# Designing an antibody Fv against a nucleoside phosphorylase

The surface this binder covers is a patch of strands and loops on the pyrimidine/purine nucleoside phosphorylase of Rhodopirellula baltica. Acidic and basic side chains mingle there with glycines, prolines and aromatic rings.

Target sequence: MQVNEYFDGNVTSIAFENGEGRATSGVMLVGDYEFGTSEKELMKIVSGKLEAKLPGEPGFRAYPAGSEFRIDANQKFQVRVIEPTAYLCFYS

Starting design: VH: QVQLVQSGAEVKKPGASVKVSCKASGYTFTDSYTNWVRQAPGQGLEWMGEIEDDYGYTYYDEKFQGRVTMTRDTSISTAYMELSRLRSDDTAVYYCARAIDEEDFSLAYWGQGTTVTVSS VL: DIQMTQSPSFLSASVGDRVTITCRASQSVSSYLAWYQQKPEKAPKRLIYKASTLQSGVPSRFSGSGSGTEFTLTISSLQPEDFATYYCQQDYAPGQTFGQGTKLEIK

All structures and binding effects here are model predictions, and experiments might show something different. Binder residues are marked VH or VL and numbered sequentially along each chain; unmarked numbered residues belong to the target. Each round starts from the parent, the best design so far.

## Round 1: VL tyrosine 32 to threonine and VL proline 94 to glutamate

Problem: What do a smaller residue in CDR-L1 and an acid in CDR-L3 do together?

Solution: The pair is expected to hurt, so the starting design remains the parent. Neither design can be placed reliably on the target, leaving no contacts to explain the result.

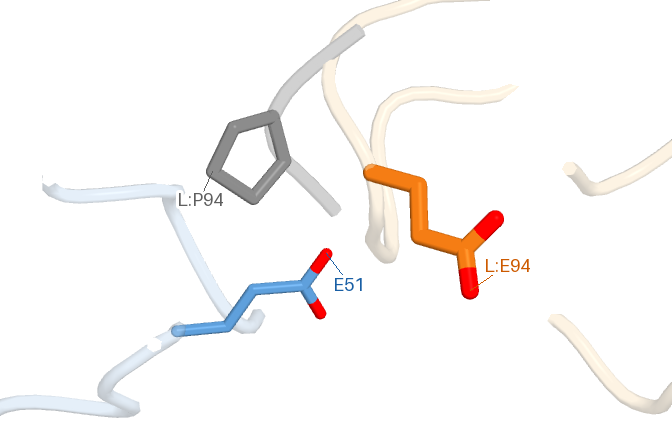
VL proline 94 to glutamate near Glu51, with the old binder overlaid on the new pose, the old side chain gray, the new one orange and the target blue. Only one of the repeated predictions is pictured each time, with dashes for its possible hydrogen bonds; the discussion ignores those that don't recur across predictions.

## Round 2: VH aspartate 101 to phenylalanine and VH phenylalanine 105 to tryptophan

Problem: How does a more aromatic, less acidic CDR-H3 fare?

Solution: This design is more likely to bind, by the model, and becomes the parent. A definite pose emerges: VH Phe101 rests against Gly56 and Glu57, while VH Trp105 lies along Glu57, Pro58, Gly59, Phe60 and Arg61. Glycine and proline probably offer exposed backbone and nonpolar surface that suit flat rings. This round cannot credit either replacement alone.

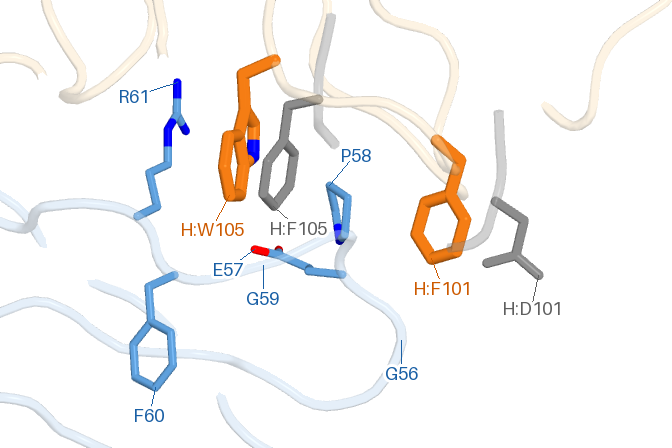
VH aspartate 101 to phenylalanine and VH phenylalanine 105 to tryptophan, beside Gly56 through Arg61.

## Round 3: VH glutamate 52 to arginine

Problem: What follows from reversing this charge in CDR-H2?

Solution: The replacement is expected to help and is carried forward. The glutamate has no lasting target contact, whereas VH Arg52 forms a salt bridge with Glu57 and a hydrogen bond to the Pro55 backbone. A long, positive side chain plausibly suits this acidic loop. VL Ala93 also gains contact with Ala62, and VL Pro94 with Tyr63.

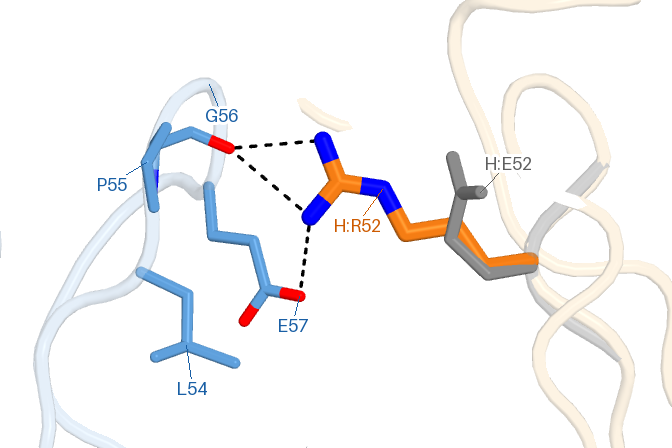
VH glutamate 52 to arginine near Pro55 and Glu57, with the old binder overlaid on the new pose.

## Round 4: VL tyrosine 32 to isoleucine

Problem: What happens when a branched hydrocarbon replaces this CDR-L1 ring?

Solution: Binding becomes slightly less likely, by the model, and the parent stays. The tyrosine only grazes Phe60, and isoleucine finds no consistent partner. VH Tyr59 also loses Ser67, and VH Phe101 loses Glu57. The small cost fits a position at the interface's edge.

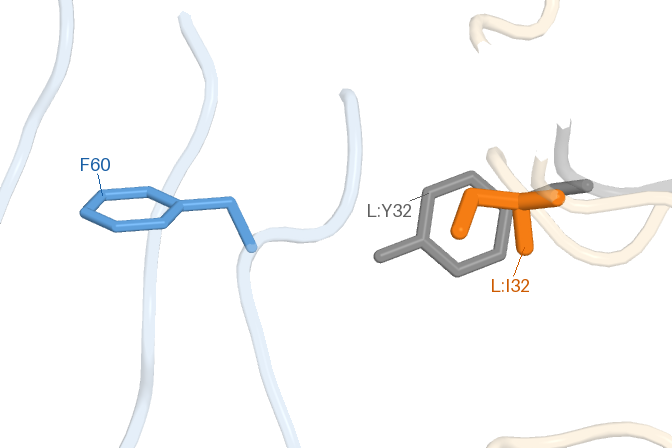
VL tyrosine 32 to isoleucine, beside Phe60.

## Round 5: VH arginine 52 to histidine

Problem: How does histidine compare at this CDR-H2 position?

Solution: It is expected to hurt, so arginine stays. The salt bridge to Glu57 and hydrogen bond to Pro55 give way to glancing contact with Pro55 through Glu57, probably because histidine is shorter and mostly uncharged. Nearby VH tyrosines change partners, including a new hydrogen bond from VH Tyr57 to Glu57, but apparently do not compensate.

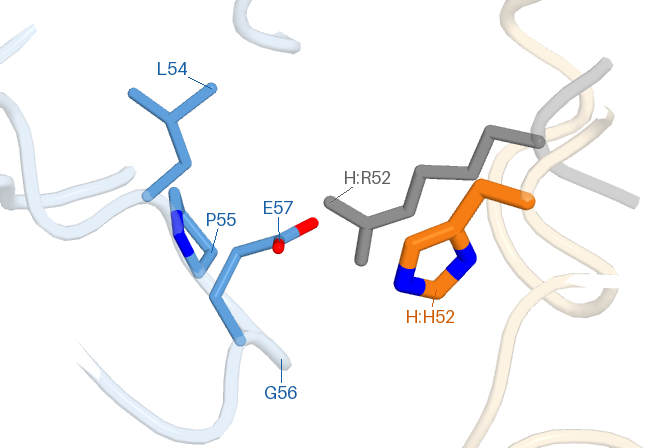
VH arginine 52 to histidine, beside Leu54 through Glu57.

## Round 6: VH glutamate 50 to arginine

Problem: What does turning another CDR-H2 acid into a base do?

Solution: The design is less likely to bind, by the model, and is dropped. VH Glu50 forms a salt bridge with Arg61, and the replacement puts a positive charge there instead. Repulsion is the likely cost, despite new hydrogen bonds elsewhere to Asp72 and the Phe60 backbone.

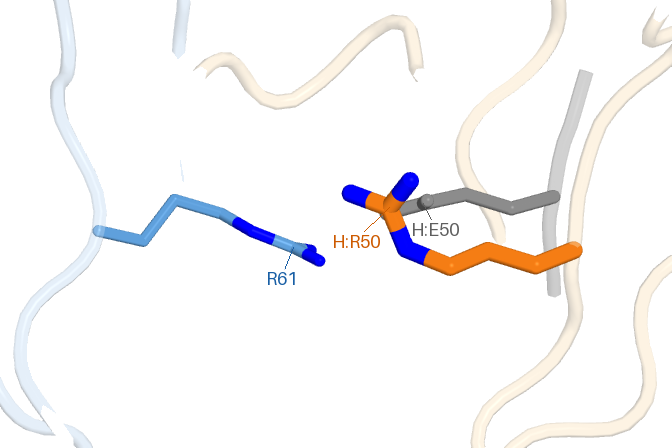
VH glutamate 50 to arginine, beside Arg61.

## Round 7: VH tryptophan 105 to phenylalanine

Problem: Does ring size matter here in CDR-H3?

Solution: Predicted binding is about the same, and the parent stays. Phenylalanine gives up Gly59 and Phe60 but still meets Glu57, Pro58 and Arg61, which appears sufficient here. This suggests that the replacement at VH 101 matters more in round 2, although the parent has since changed.

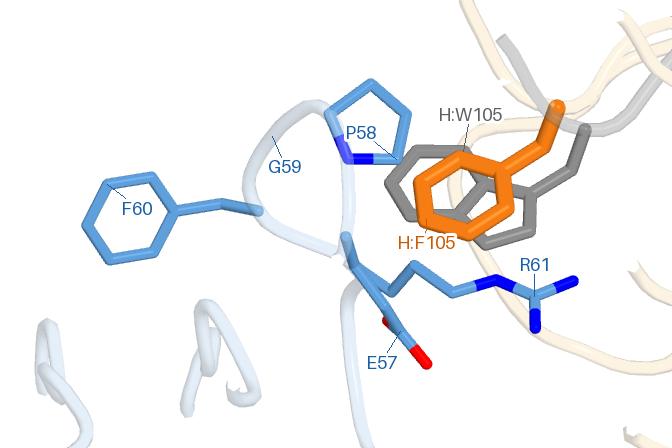
VH tryptophan 105 to phenylalanine, beside Glu57 through Arg61.

## Round 8: VL tyrosine 92 to glutamate

Problem: How does an acid fare in place of this CDR-L3 ring?

Solution: The acid is expected to hurt and is not kept. Tyrosine leans on Glu51 and hydrogen-bonds to it. Glutamate preserves the packing and backbone hydrogen bond with Ala62 and gains a salt bridge to Lys49, but sits near the negative Glu51. That repulsion may outweigh the gain, and VH Trp105 also loses Gly59 and Phe60.

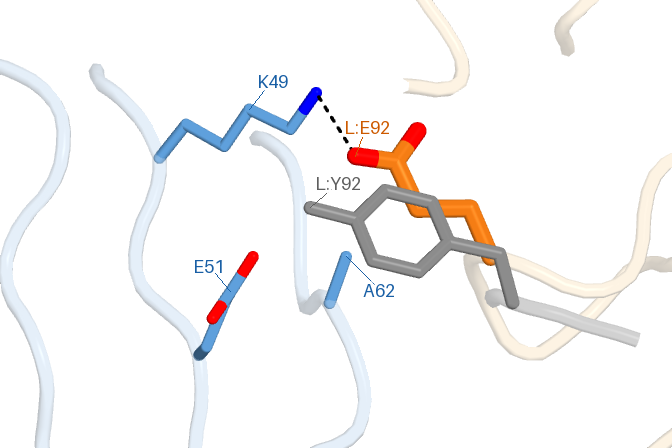
VL tyrosine 92 to glutamate, beside Lys49, Glu51 and Ala62.

## Round 9: VH tryptophan 105 to phenylalanine and VL tyrosine 92 to leucine

Problem: What do smaller nonpolar residues in both CDR3 loops do?

Solution: They make little predicted difference, so the parent stands. VH Phe105 covers the tryptophan's stretch except for Phe60. VL Leu92 loses Glu51 but keeps the packing and backbone bond with Ala62. Contact with Glu51 thus seems dispensable, supporting charge as the trouble in round 8.

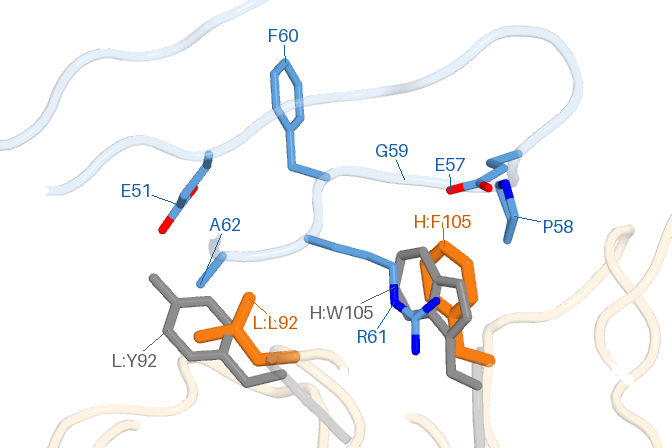
VH tryptophan 105 to phenylalanine and VL tyrosine 92 to leucine, with Glu51 and Glu57 through Ala62.

## Round 10: VH phenylalanine 101 to leucine

Problem: What if this CDR-H3 residue stays nonpolar but loses its ring?

Solution: Binding is about as likely, by the model, and the parent is retained. Phenylalanine sits against Gly56 through Pro58, which leucine merely brushes. VH Tyr33 loses Glu57 and VH Arg52 its bond to Pro55, but VH Asp54 and VH Tyr55 engage Arg70, perhaps balancing the losses.

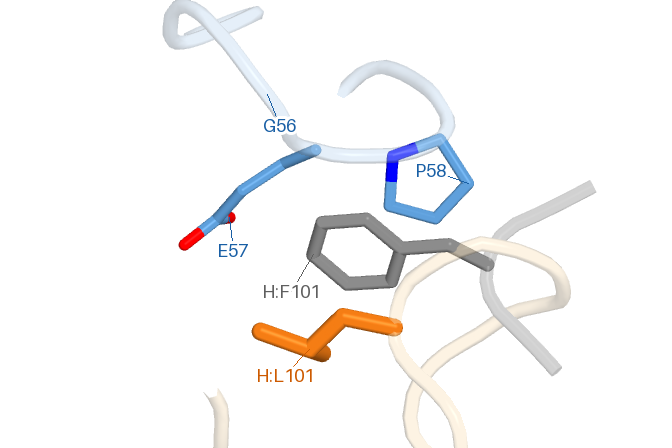
VH phenylalanine 101 to leucine, beside Gly56, Glu57 and Pro58.

## Round 11: VH tyrosine 59 to arginine

Problem: What comes of a positive charge at this end of CDR-H2?

Solution: It is expected to hurt slightly and is set aside. Arginine trades the tyrosine's contact with Ser67 for a hydrogen bond to the Glu68 backbone. It also approaches Arg61, suggesting repulsion as in round 6.

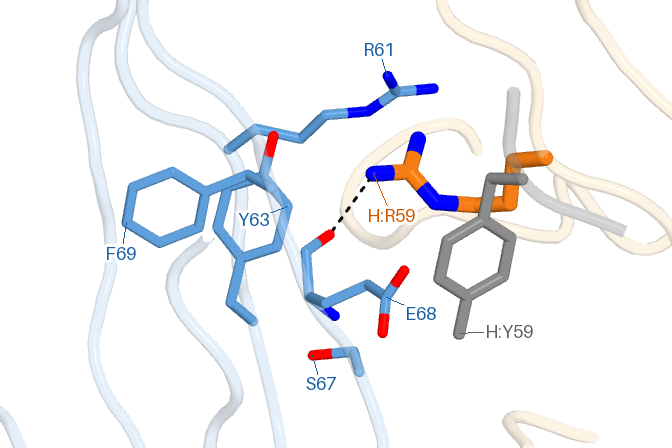
VH tyrosine 59 to arginine, near Arg61, Ser67 and Glu68.

## Round 12: VH phenylalanine 101 to leucine and VH tryptophan 105 to phenylalanine

Problem: How do the replacements of rounds 7 and 10 combine?

Solution: Together they make binding less likely, by the model, so the parent stays. VH Leu101 touches only Pro58, VH Phe105 misses Phe60, and contacts with Ser67 and Ala62 are lost elsewhere. Each replacement is tolerated alone, so either larger ring may cover for shrinking the other.

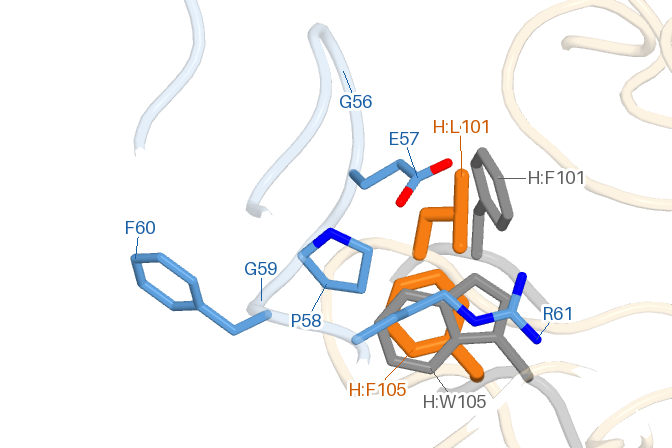
VH phenylalanine 101 to leucine and VH tryptophan 105 to phenylalanine, beside Gly56 through Arg61.

## Round 13: VH tyrosine 55 to lysine and VH phenylalanine 101 to methionine

Problem: What happens when flexible side chains replace rings in CDR-H2 and CDR-H3?

Solution: Little change in binding is expected, and neither is kept. VH Met101 holds Gly56 and Glu57 but not Pro58. VH Lys55 turns a packing contact with Asp72 into a salt bridge, though near the positive Lys40. VH Arg52 loses its bonds to Pro55 and Glu57, while VH Glu102 gains bonds to Lys53 and the Pro58 backbone. These shifts may cancel out.

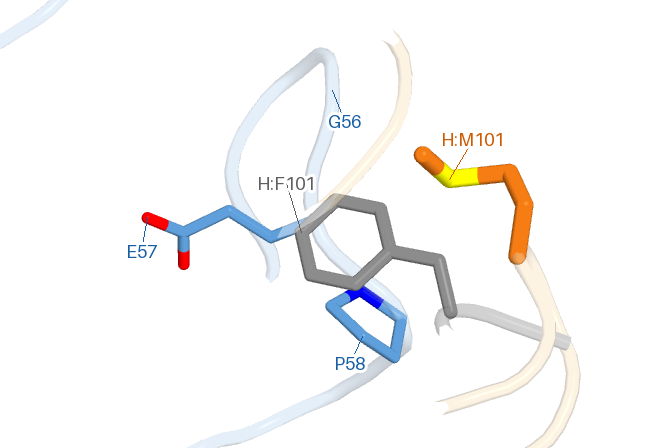
VH phenylalanine 101 to methionine, beside Gly56, Glu57 and Pro58.

## Round 14: VH phenylalanine 101 to aspartate and VH tryptophan 105 to tyrosine

Problem: How does CDR-H3 fare with its original aspartate and a phenolic ring?

Solution: The design is far less likely to bind, by the model, and is discarded. The parent's rings cover Gly56 through Arg61, but this variant has no reliable placement. Aspartate probably removes nonpolar contact and repels Glu57, though the tyrosine's share cannot be separated.

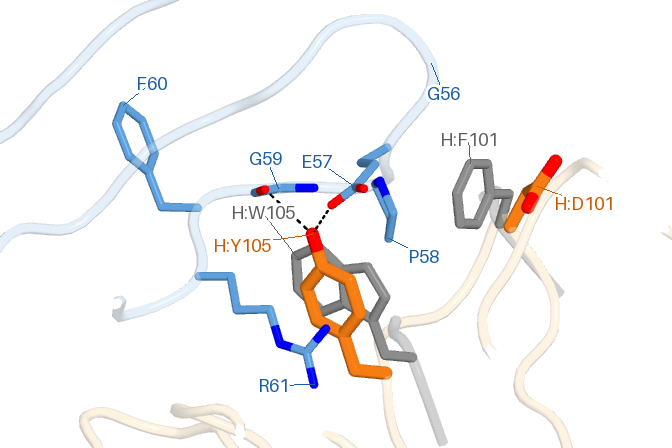
VH phenylalanine 101 to aspartate and VH tryptophan 105 to tyrosine, with Gly56 through Arg61.

## Round 15: VH tyrosine 57 to asparagine

Problem: What does a small amide do in place of this CDR-H2 ring?

Solution: Asparagine is expected to help and is kept. Both residues lie against Arg70, and VH Tyr55 now reaches it too. The smaller side chain may make room for its neighbor, but the contacts only partly explain the gain.

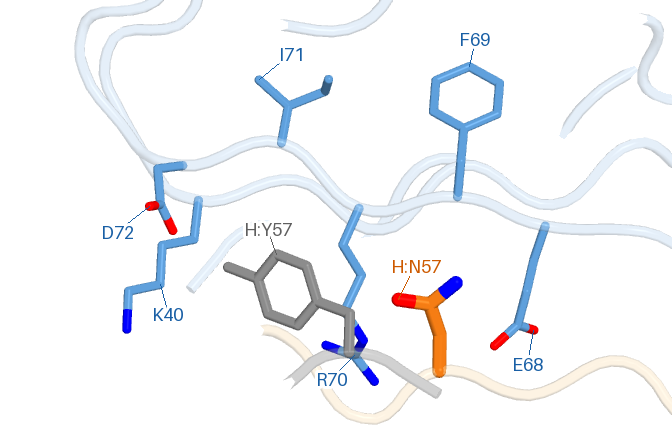
VH tyrosine 57 to asparagine, near Glu68 through Asp72.

## The final design

The best design overall, from round 15, carries VH Arg52, VH Asn57, VH Phe101 and VH Trp105. By the model, it is far more likely to bind than the start, with moderate confidence in its interface.

Final design: VH: QVQLVQSGAEVKKPGASVKVSCKASGYTFTDSYTNWVRQAPGQGLEWMGEIRDDYGNTYYDEKFQGRVTMTRDTSISTAYMELSRLRSDDTAVYYCARAIFEEDWSLAYWGQGTTVTVSS VL: DIQMTQSPSFLSASVGDRVTITCRASQSVSSYLAWYQQKPEKAPKRLIYKASTLQSGVPSRFSGSGSGTEFTLTISSLQPEDFATYYCQQDYAPGQTFGQGTKLEIK

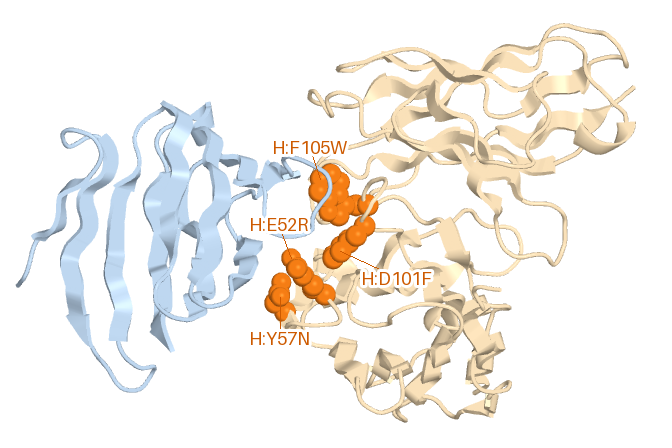
The final complex, with the target pale blue, the binder pale orange and side chains that differ from the start as orange spheres.

## What this target wants from a binder

The predictions favor nonpolar bulk against Gly56 through Arg61, supplied by a hydrophobic residue at VH 101 and an aromatic ring at VH 105. They also favor matched charges, with arginine at VH 52 facing Glu57 and glutamate at VH 50 facing Arg61. VH Tyr33 and VL Gln96 add hydrogen bonds to Glu57 and Arg61, respectively.

Beside Arg70, asparagine is preferred to tyrosine at VH 57. At VL 92, an uncharged tyrosine or leucine suits the contact with Ala62.

The predictions argue against shrinking both CDR-H3 rings at once, placing acids near Glu51 or Glu57, and bringing positive charge close to Arg61.